A glutamate on a helix, flanked by an arginine and facing a neighbouring strand, marks this site on an anti-sigma regulatory factor (a Ser/Thr protein kinase) from Chloracidobacterium. The binder is a nanobody, numbered sequentially along its chain rather than by an antibody scheme. All structures and outcomes here come from computation, not from experiment.

Target: MSANVPKRIELEIPIAHDNELEAARVAEQLATEIHLGPDCLAEIKMALVEGILNAFEHSGSTIPKVRVEFAVHDEELEVVVQDFGQGFDPSERPSLRPLQRRGYGRMLMESLMDDVKYFTSPQGTRLVMKKRLPKCA

Starting nanobody: QVQLQESGGGLVQPGGSLRLSCAASGTIVKDTVMGWYRQAPGKERELVASILFVGSTSYAESVEGRFTISRDNVKNTLYLQMNSLKPEDTAMYYCRDQLSDSWGQGTQVTVSS

The two are predicted to dock like this:
Amino acid sequence: MSANVPKRIELEIPIAHDNELEAARVAEQLATEIHLGPDCLAEIKMALVEGILNAFEHSGSTIPKVRVEFAVHDEELEVVVQDFGQGFDPSERPSLRPLQRRGYGRMLMESLMDDVKYFTSPQGTRLVMKKRLPKCA
Amino acid sequence: QVQLQESGGGLVQPGGSLRLSCAASGTIVKDTVMGWYRQAPGKERELVASILFVGSTSYAESVEGRFTISRDNVKNTLYLQMNSLKPEDTAMYYCRDQLSDSWGQGTQVTVSS
């Protein structure tokens, strides 16, 4: 078997004032466990908080929570932020433009993380961010 | 080393209740992300309930409203109160310290008439 079993942390965060900070606190604890340097941790926390706040704003759905997952693979941290918003406006689905409020946020996350992708469906939006761990000594 | 030991499983009738306990050593339950997982025969292990180090809780949809996760910081013990049990809750239940990726040995819960 060639795959490492990843360390995985799974959070569900109620949409409420300052609850994004719980995920940032988990990132801090994870950094201690996997020995992230302070600059990398700061970048991951900034990207994480931005992603969660965007999810809080977009999840004006019947499910008032956001799911956050951390997975440590081999030499990569994967952070997933999942909201449970309702489906797409079909006229906006093909758009490559970010939501207007978050246009700056997407560019910020891309400057902080090594890969940033959005996956949008009728069940919500899934943001996947990745950071290469060898950079984080 | 982190050591986690579950207890409290058993055979129970549908509609019944059980309380699972997870005694921890080598870690402090309030300072980590603790969770209960279960694995039914032939199924993948799934997260059932979790509690953040600050006390926020979350649950799988299949158990929400019936199960309650809690911890006793004096005894350093995690609990899962399981009410209104159904046959589909039959599984081996594990506690896990998510940050250290440490697992207990599991306790069997069987719900049958």
């Amino acid at each position: 078997m060639s795959a490492n079993v990843p360390k995985r942390i799974e959070l569900e965060i109620p949409i409420a004032h300052d609850n994004e900070l719980e995920a940032a606190r988990v990132a801090e604890q994870l950094a201690t466990e996997i020995h992230l340097g302070p600059d990398c941790l700061a970048e991951i926390k900034m990207a994480l908080v931005e992603g969660i706040l965007n999810a809080f704003e977009h999840s004006g759905s019947t499910i008032p929570k956001v799911r956050v997952e951390f997975a440590v693979h081999d030499e990569e941290l994967e952070v997933v932020v999942q909201d449970f918003g309702q489906g797409f406006d079909p006229s906006e689905r093909p758009s490559l433009r970010p939501l207007q409020r978050r246009g700056y946020g997407r560019m910020l996350m891309e400057s902080l993380m090594d890969d940033v992708k959005y996956f949008t469906s009728p069940q919500g939006t899934r943001l996947v961010m990745k950071k290469r761990l060898p950079k984080c000594a | 080393q982190v050591q986690l030991q579950e207890s409290g499983g058993g055979l129970v009738q549908p509609g019944g209740s059980l309380r699972l306990s997870c005694a921890a050593s080598g870690t402090i339950v309030k300072d980590t992300v603790m969770g209960w997982y279960r694995q039914a025969p032939g199924k993948e292990r799934e997260l059932v309930a979790s509690i953040l180090f600050v006390g926020s809780t979350s649950y799988a949809e299949s158990v929400e409203g019936r199960f309650t996760i809690s911890r006793d910081n004096v005894k350093n013990t995690l609990y899962l109160q399981m009410n209104s049990l159904k046959p589909e809750d039959t599984a081996m239940y594990y506690c896990r310290d998510q940050l250290s990726d440490s697992w207990g040995q599991g306790t069997q819960v069987t719900v049958s008439s």

Each step makes replacements in the running best, the most favorable nanobody so far, and is compared with it.

## Step 1: Asp31 and Ser56

Asp31 in CDR1 grazes target Gln29, and Ser56 in CDR2 has no steady partner. Does changing Asp31 to Thr and Ser56 to Thr sacrifice binding strength?

Yes, predicted strength is sacrificed. The variant has no reliable pose, and the sparse original contacts do not explain why.

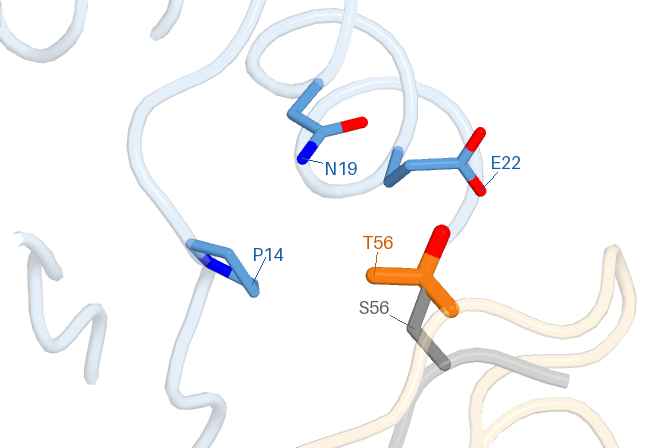
Ser56 to Thr near target Pro14, Asn19 and Glu22, with the old side chain gray, the new one orange and target residues blue. Each close-up shows one of several predicted models, with close polar atoms joined by dashes; a bond that most other predictions lack is treated as absent in the text.

## Step 2: Phe53 and Ser56

Phe53 in CDR2 rests against Arg25 and Val26 of the target helix. If Phe53 to Tyr and Ser56 to Lys were made, would binding suffer?

Yes, it is expected to suffer, and the pose is uncertain. A hydroxyl may be awkward beside the greasy valine, but the lysine could equally be responsible.

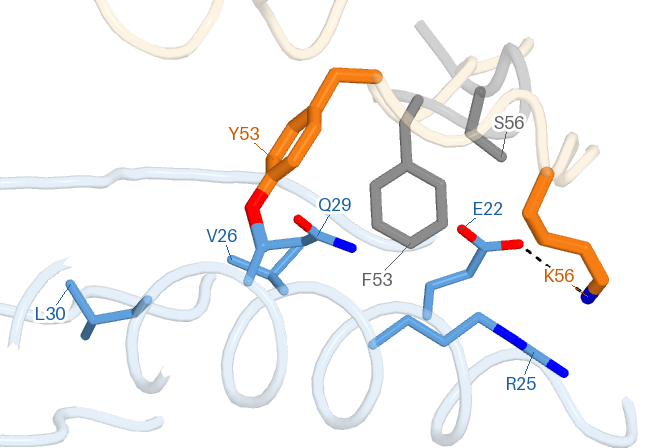
Phe53 to Tyr and Ser56 to Lys, with target Glu22, Arg25, Val26 and Gln29.

## Step 3: Val33 and Tyr59

Val33 in CDR1 sits against Leu11 of the target strand, while Tyr59 in CDR2 brushes target Glu12 and Lys65. Is there any penalty from Val33 to Phe with Tyr59 to Gly?

Yes, a predicted penalty, with no dependable pose. The ring may crowd the target's leucine, or glycine may loosen the nanobody's backbone.

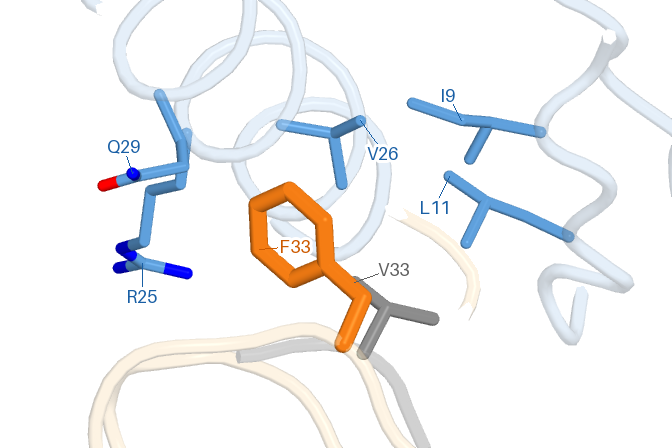
Val33 to Phe, with target Ile9, Leu11 and Val26.

## Step 4: Ser56 and Ser100

Ser56 lacks a steady contact, and Ser100 in CDR3 only skims target Lys7 and Glu33. Would Ser56 to Arg with Ser100 to Thr improve on the running best?

No, it is a computed setback, again without a trustworthy pose. Every larger residue tried at 56 accompanies a loss, though always alongside another replacement.

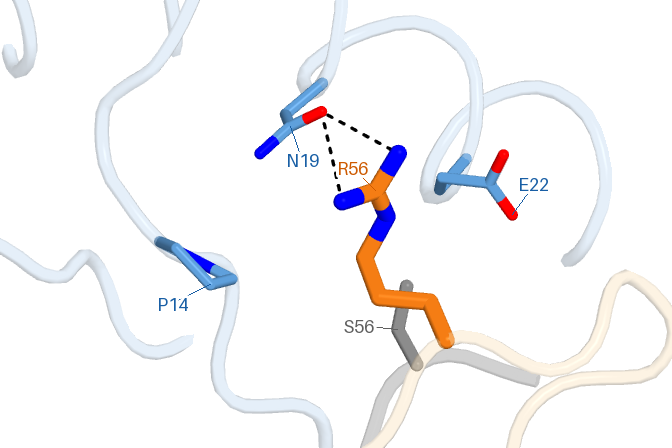
Ser56 to Arg, with target Pro14, Asn19 and Glu22.

## Step 5: Tyr59

Tyr59 makes only glancing contact with target Glu12 and Lys65. Does a Tyr59 to Glu variant bind better or worse than the running best?

Better, by prediction, and Glu59 is carried forward. Its backbone hydrogen-bonds to target Lys65. The negative charge may also suit that lysine, although no salt bridge appears.

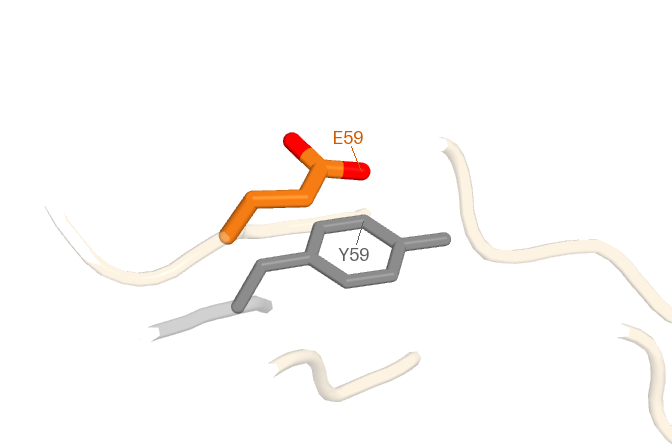
Tyr59 to Glu, with no target residue near enough to draw.

## Step 6: Val54 and Leu99

Val54 in CDR2 leans on target Glu22. Leu99 in CDR3 touches target Ile9 and Gln29, and its backbone bonds to target Lys7. Do Val54 to Asn and Leu99 to Ile leave binding unchanged?

No, predicted binding rises sharply, and both are kept. Asn54 hydrogen-bonds to target Asn19 and Glu22, and its backbone also bonds to that glutamate. Ile99 retains the target's Lys7 and Gln29 but leaves Ile9. An amide plausibly suits this polar patch better than valine, though neither replacement is tested alone.

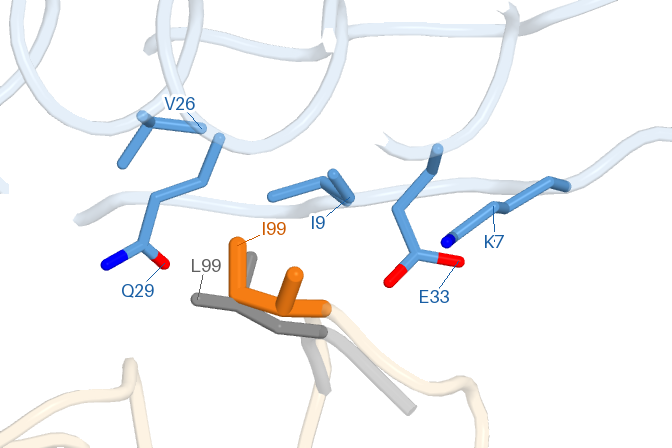
Leu99 to Ile, with target Lys7, Ile9 and Gln29.

## Step 7: Asn54 and Glu59

Asn54 bonds to target Asn19 and Glu22, and the Glu59 backbone to target Lys65. Does changing Asn54 to Arg and Glu59 to Tyr sacrifice binding strength?

Yes, a great deal of predicted strength is lost. Arg54 forms a salt bridge with target Glu22, keeps a bond to target Asn19 and reaches the backbone of target Asp18, while Tyr59 gives up its bond. Undoing step 5 probably contributes, and the attractive-looking salt bridge does not rescue the pair.

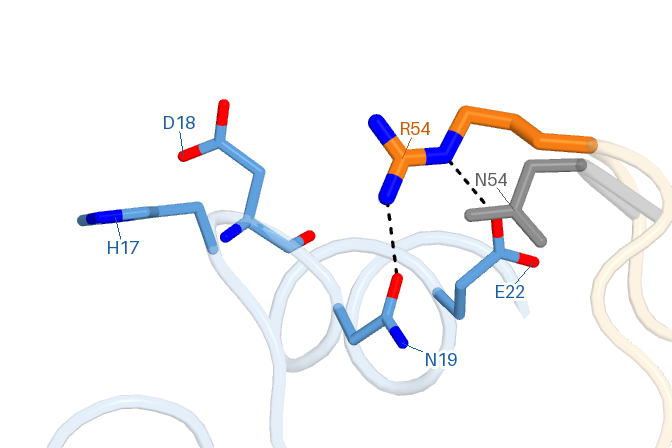
Asn54 to Arg, with target Asp18, Asn19 and Glu22.

## Step 8: Leu52

Leu52 in CDR2 nestles against target Ile13 and Glu22. If Leu52 to Gln were made, would binding suffer?

Yes, badly in the model. Gln52 keeps only the glutamate contact. Hydrogen bonds from framework Tyr37 to target Glu10 and from Asn54 to target Glu22 also disappear. Leucine's nonpolar bulk probably seats the loop between the target's strand and helix.

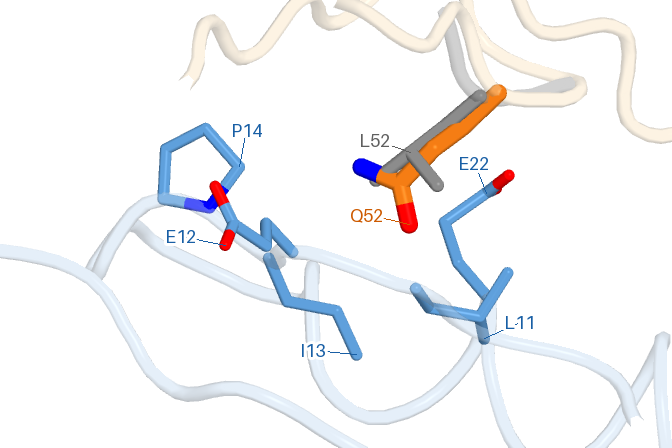
Leu52 to Gln, with target Leu11, Ile13 and Glu22.

## Step 9: Ser50 and Gln98

Ser50 in CDR2 grazes target Glu12. Gln98 in CDR3 lies along target Ile9 and Glu10, bonding to the latter's backbone. Is there any penalty from Ser50 to Asp with Gln98 to Leu?

Yes, a heavy predicted penalty, and no reliable pose emerges. Aspartate could repel the target's glutamate, and leucine's side chain cannot hydrogen-bond, so either may be at fault.

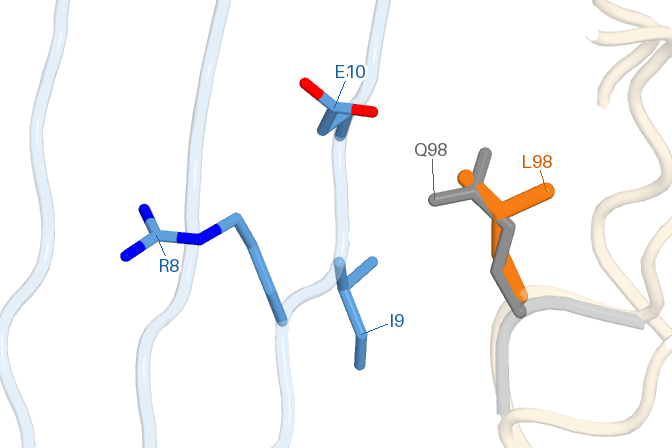
Gln98 to Leu, laid onto the earlier design's pose, with target Arg8, Ile9 and Glu10.

## Step 10: Gln98

Gln98 holds the target strand at Ile9 and the Glu10 backbone. Would Gln98 to Tyr alone improve on the running best?

No, it is a large computed setback. The ring covers target Ile9, Glu10 and Leu11, but the bond to the backbone is gone. Ser56 gains a bond to target Asn19, while Asp31, Val33 and Tyr37 lose their holds on target Gln29, Leu11 and Glu10, respectively. Glutamine's amide seems to fit the strand in a way that extra bulk cannot replace.

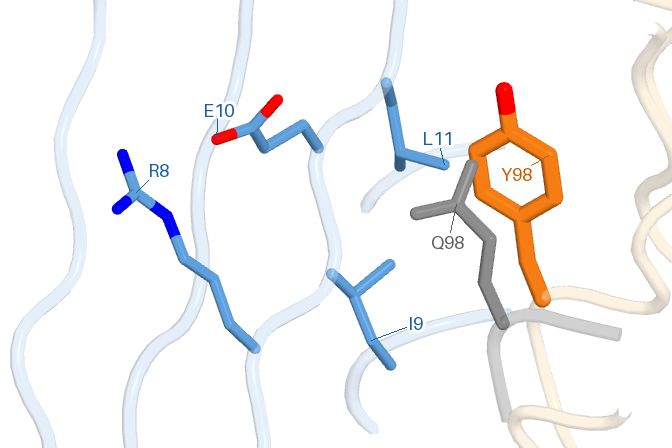
Gln98 to Tyr, with target Ile9, Glu10 and Leu11.

## Step 11: Phe53 and Asn54

Phe53 now spans target Glu22, Arg25, Val26 and Gln29, and Asn54 links target Asn19 and Glu22. Does a variant with Phe53 to Ile and Asn54 to Ser bind better or worse?

Much worse, by prediction. Ile53 reaches only the target's Arg25 and Val26, and Ser54 only its Glu22. Leu52 shifts from target Ile13 to Leu11, and Asp31 and Tyr37 lose their bonds. The smaller pair probably covers too little of the helix.

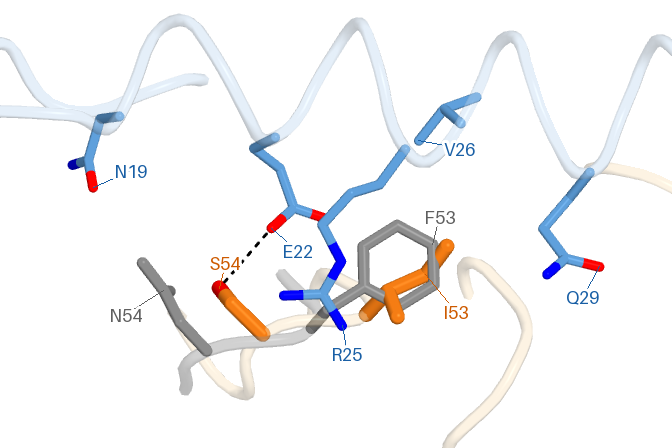
Phe53 to Ile and Asn54 to Ser, with target Asn19, Glu22, Arg25 and Val26.

## Step 12: Ser58

Ser58 in CDR2 rests on target Glu12. Does Ser58 to Gly leave binding unchanged?

Yes, predicted binding is about the same, and serine stays. Gly58 hardly meets the glutamate, and Asn54 loses a bond to target Glu22. New contacts may compensate: Leu47 meets target Glu10, Leu52 meets target Leu11, and Ser50 bonds to the target's Glu12 backbone.

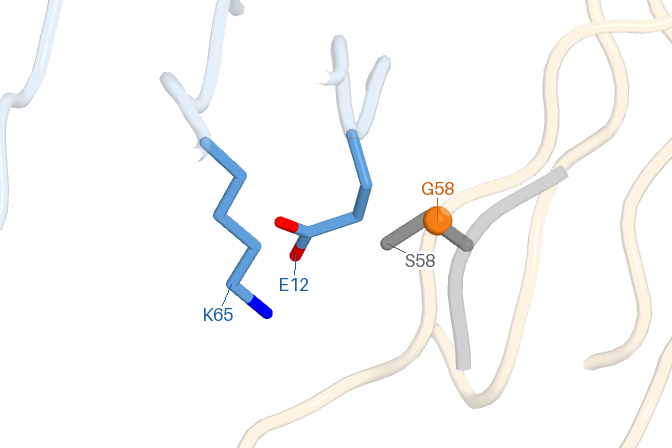
Ser58 to Gly, with target Glu12 and Lys65.

## Step 13: Phe53 and Asn54

Phe53 and Asn54 together grip the target helix from Asn19 to Gln29. Does changing Phe53 to Asp and Asn54 to Tyr sacrifice binding strength?

Yes, the modelled loss is large, with no dependable pose. Aspartate brings negative charge near target Glu22 and removes the ring, while tyrosine may be too bulky at 54.

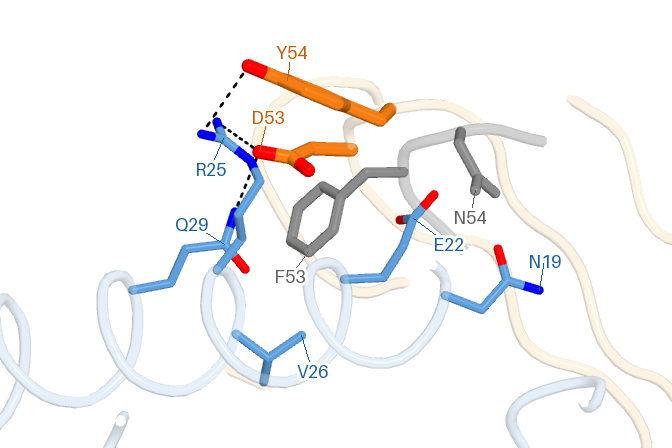
Phe53 to Asp and Asn54 to Tyr, with target Asn19, Glu22, Arg25 and Val26.

## Step 14: Ser50 and Thr57

In CDR2, Ser50 skims target Glu12 and Thr57 skims target Pro14. If Ser50 to Asn and Thr57 to Trp were made, would binding suffer?

No, it is predicted to improve, and both are carried forward. Asn50 lies against target Glu12 and bonds to its backbone, while Trp57 remains marginal. Framework Leu47 gains contact with target Glu10, and Ser56 bonds to target Asn19. The longer, neutral amide is a plausible cause, though it is not isolated.

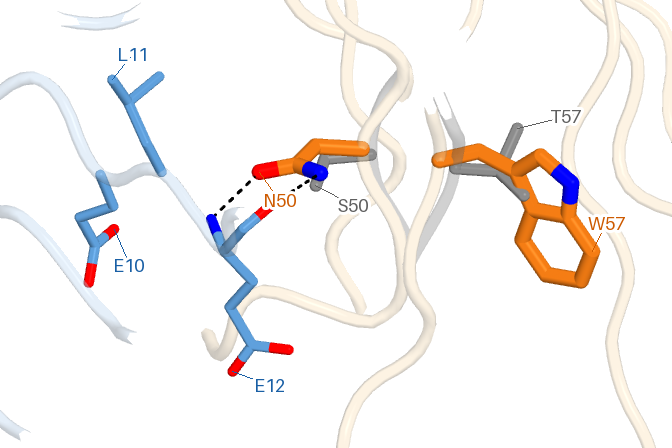
Ser50 to Asn and Thr57 to Trp, with target Glu10, Leu11 and Glu12.

## Step 15: Trp57 and Ile99

Trp57 brushes target Pro14, while Ile99 touches target Gln29 and bonds through its backbone to target Lys7. Is there any penalty from Trp57 to Arg with Ile99 to Leu?

None is predicted, and no bonus either, so the running best stands. Arg57 stays peripheral, and Leu99 adds target Val26. Tyr37 and Glu61 gain packing against target Glu10 and Ile63, while Asp31 and Phe53 let go of target Gln29. This hints that Asn54 and Asn50 matter more than their partners in steps 6 and 14.

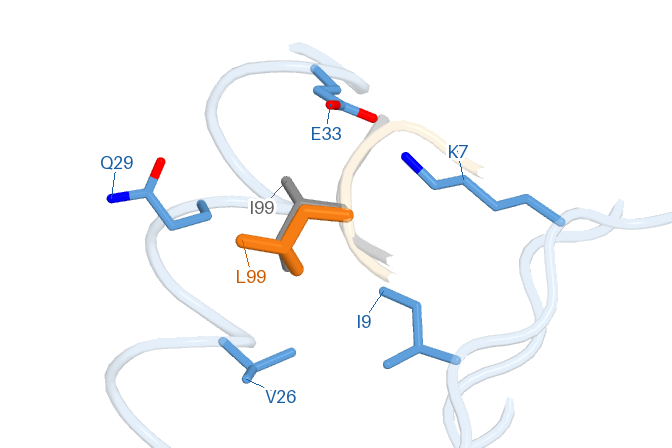
Ile99 to Leu, with target Lys7, Val26 and Gln29.

## Step 16: Val33 and Ser100

Val33 contacts target Leu11, and Ser100 grazes target Lys7. Would Val33 to Tyr with Ser100 to Trp improve on the running best?

No, it is a large predicted setback. Tyr33 touches target Leu11 and Val26, and Trp100 reaches target Glu33, but Ser56 comes off target Pro14. The added contacts do not explain the loss; crowding at 33 would fit step 3 too.

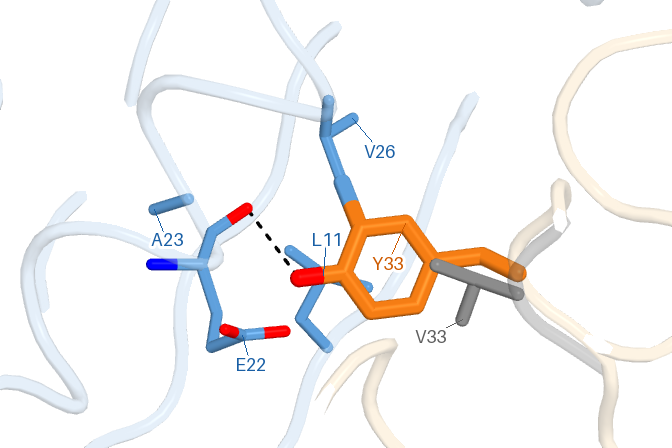
Val33 to Tyr, with target Leu11, Glu22, Ala23 and Val26.

## What the target wants

The best design comes from step 14 and carries Ser50 to Asn, Val54 to Asn, Thr57 to Trp, Tyr59 to Glu and Leu99 to Ile. It is predicted to bind far better than the start, with a confidently modelled interface.

Final nanobody: QVQLQESGGGLVQPGGSLRLSCAASGTIVKDTVMGWYRQAPGKERELVANILFNGSWSEAESVEGRFTISRDNVKNTLYLQMNSLKPEDTAMYYCRDQISDSWGQGTQVTVSS

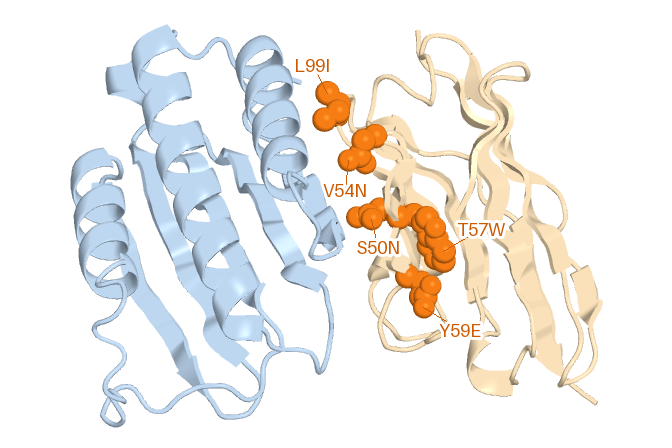
The final complex, with the target pale blue, the nanobody pale orange and side chains that differ from the start as orange spheres.

Along the target strand, the predictions favor neutral amides that bond to exposed backbone: Gln98 at target Glu10 and probably Asn50 at target Glu12. Tyr37 and Arg96 add bonds to the target's Glu10 and Arg8 backbone, respectively. Between strand and helix, they favor nonpolar Leu52 and a compact Val33. On the helix, they favor Phe53 across target Arg25 and Val26, with Asn54 at target Asn19 and Glu22. Near target Lys65, Glu59 is preferred to tyrosine, while positions 57, 58 and 99 appear more tolerant.

The clearest things to avoid are glutamine at 52 and tyrosine at 98. Paired replacements also caution against rings at 33, larger residues at 56, and aspartate at 50 or 53, close to the target's glutamates.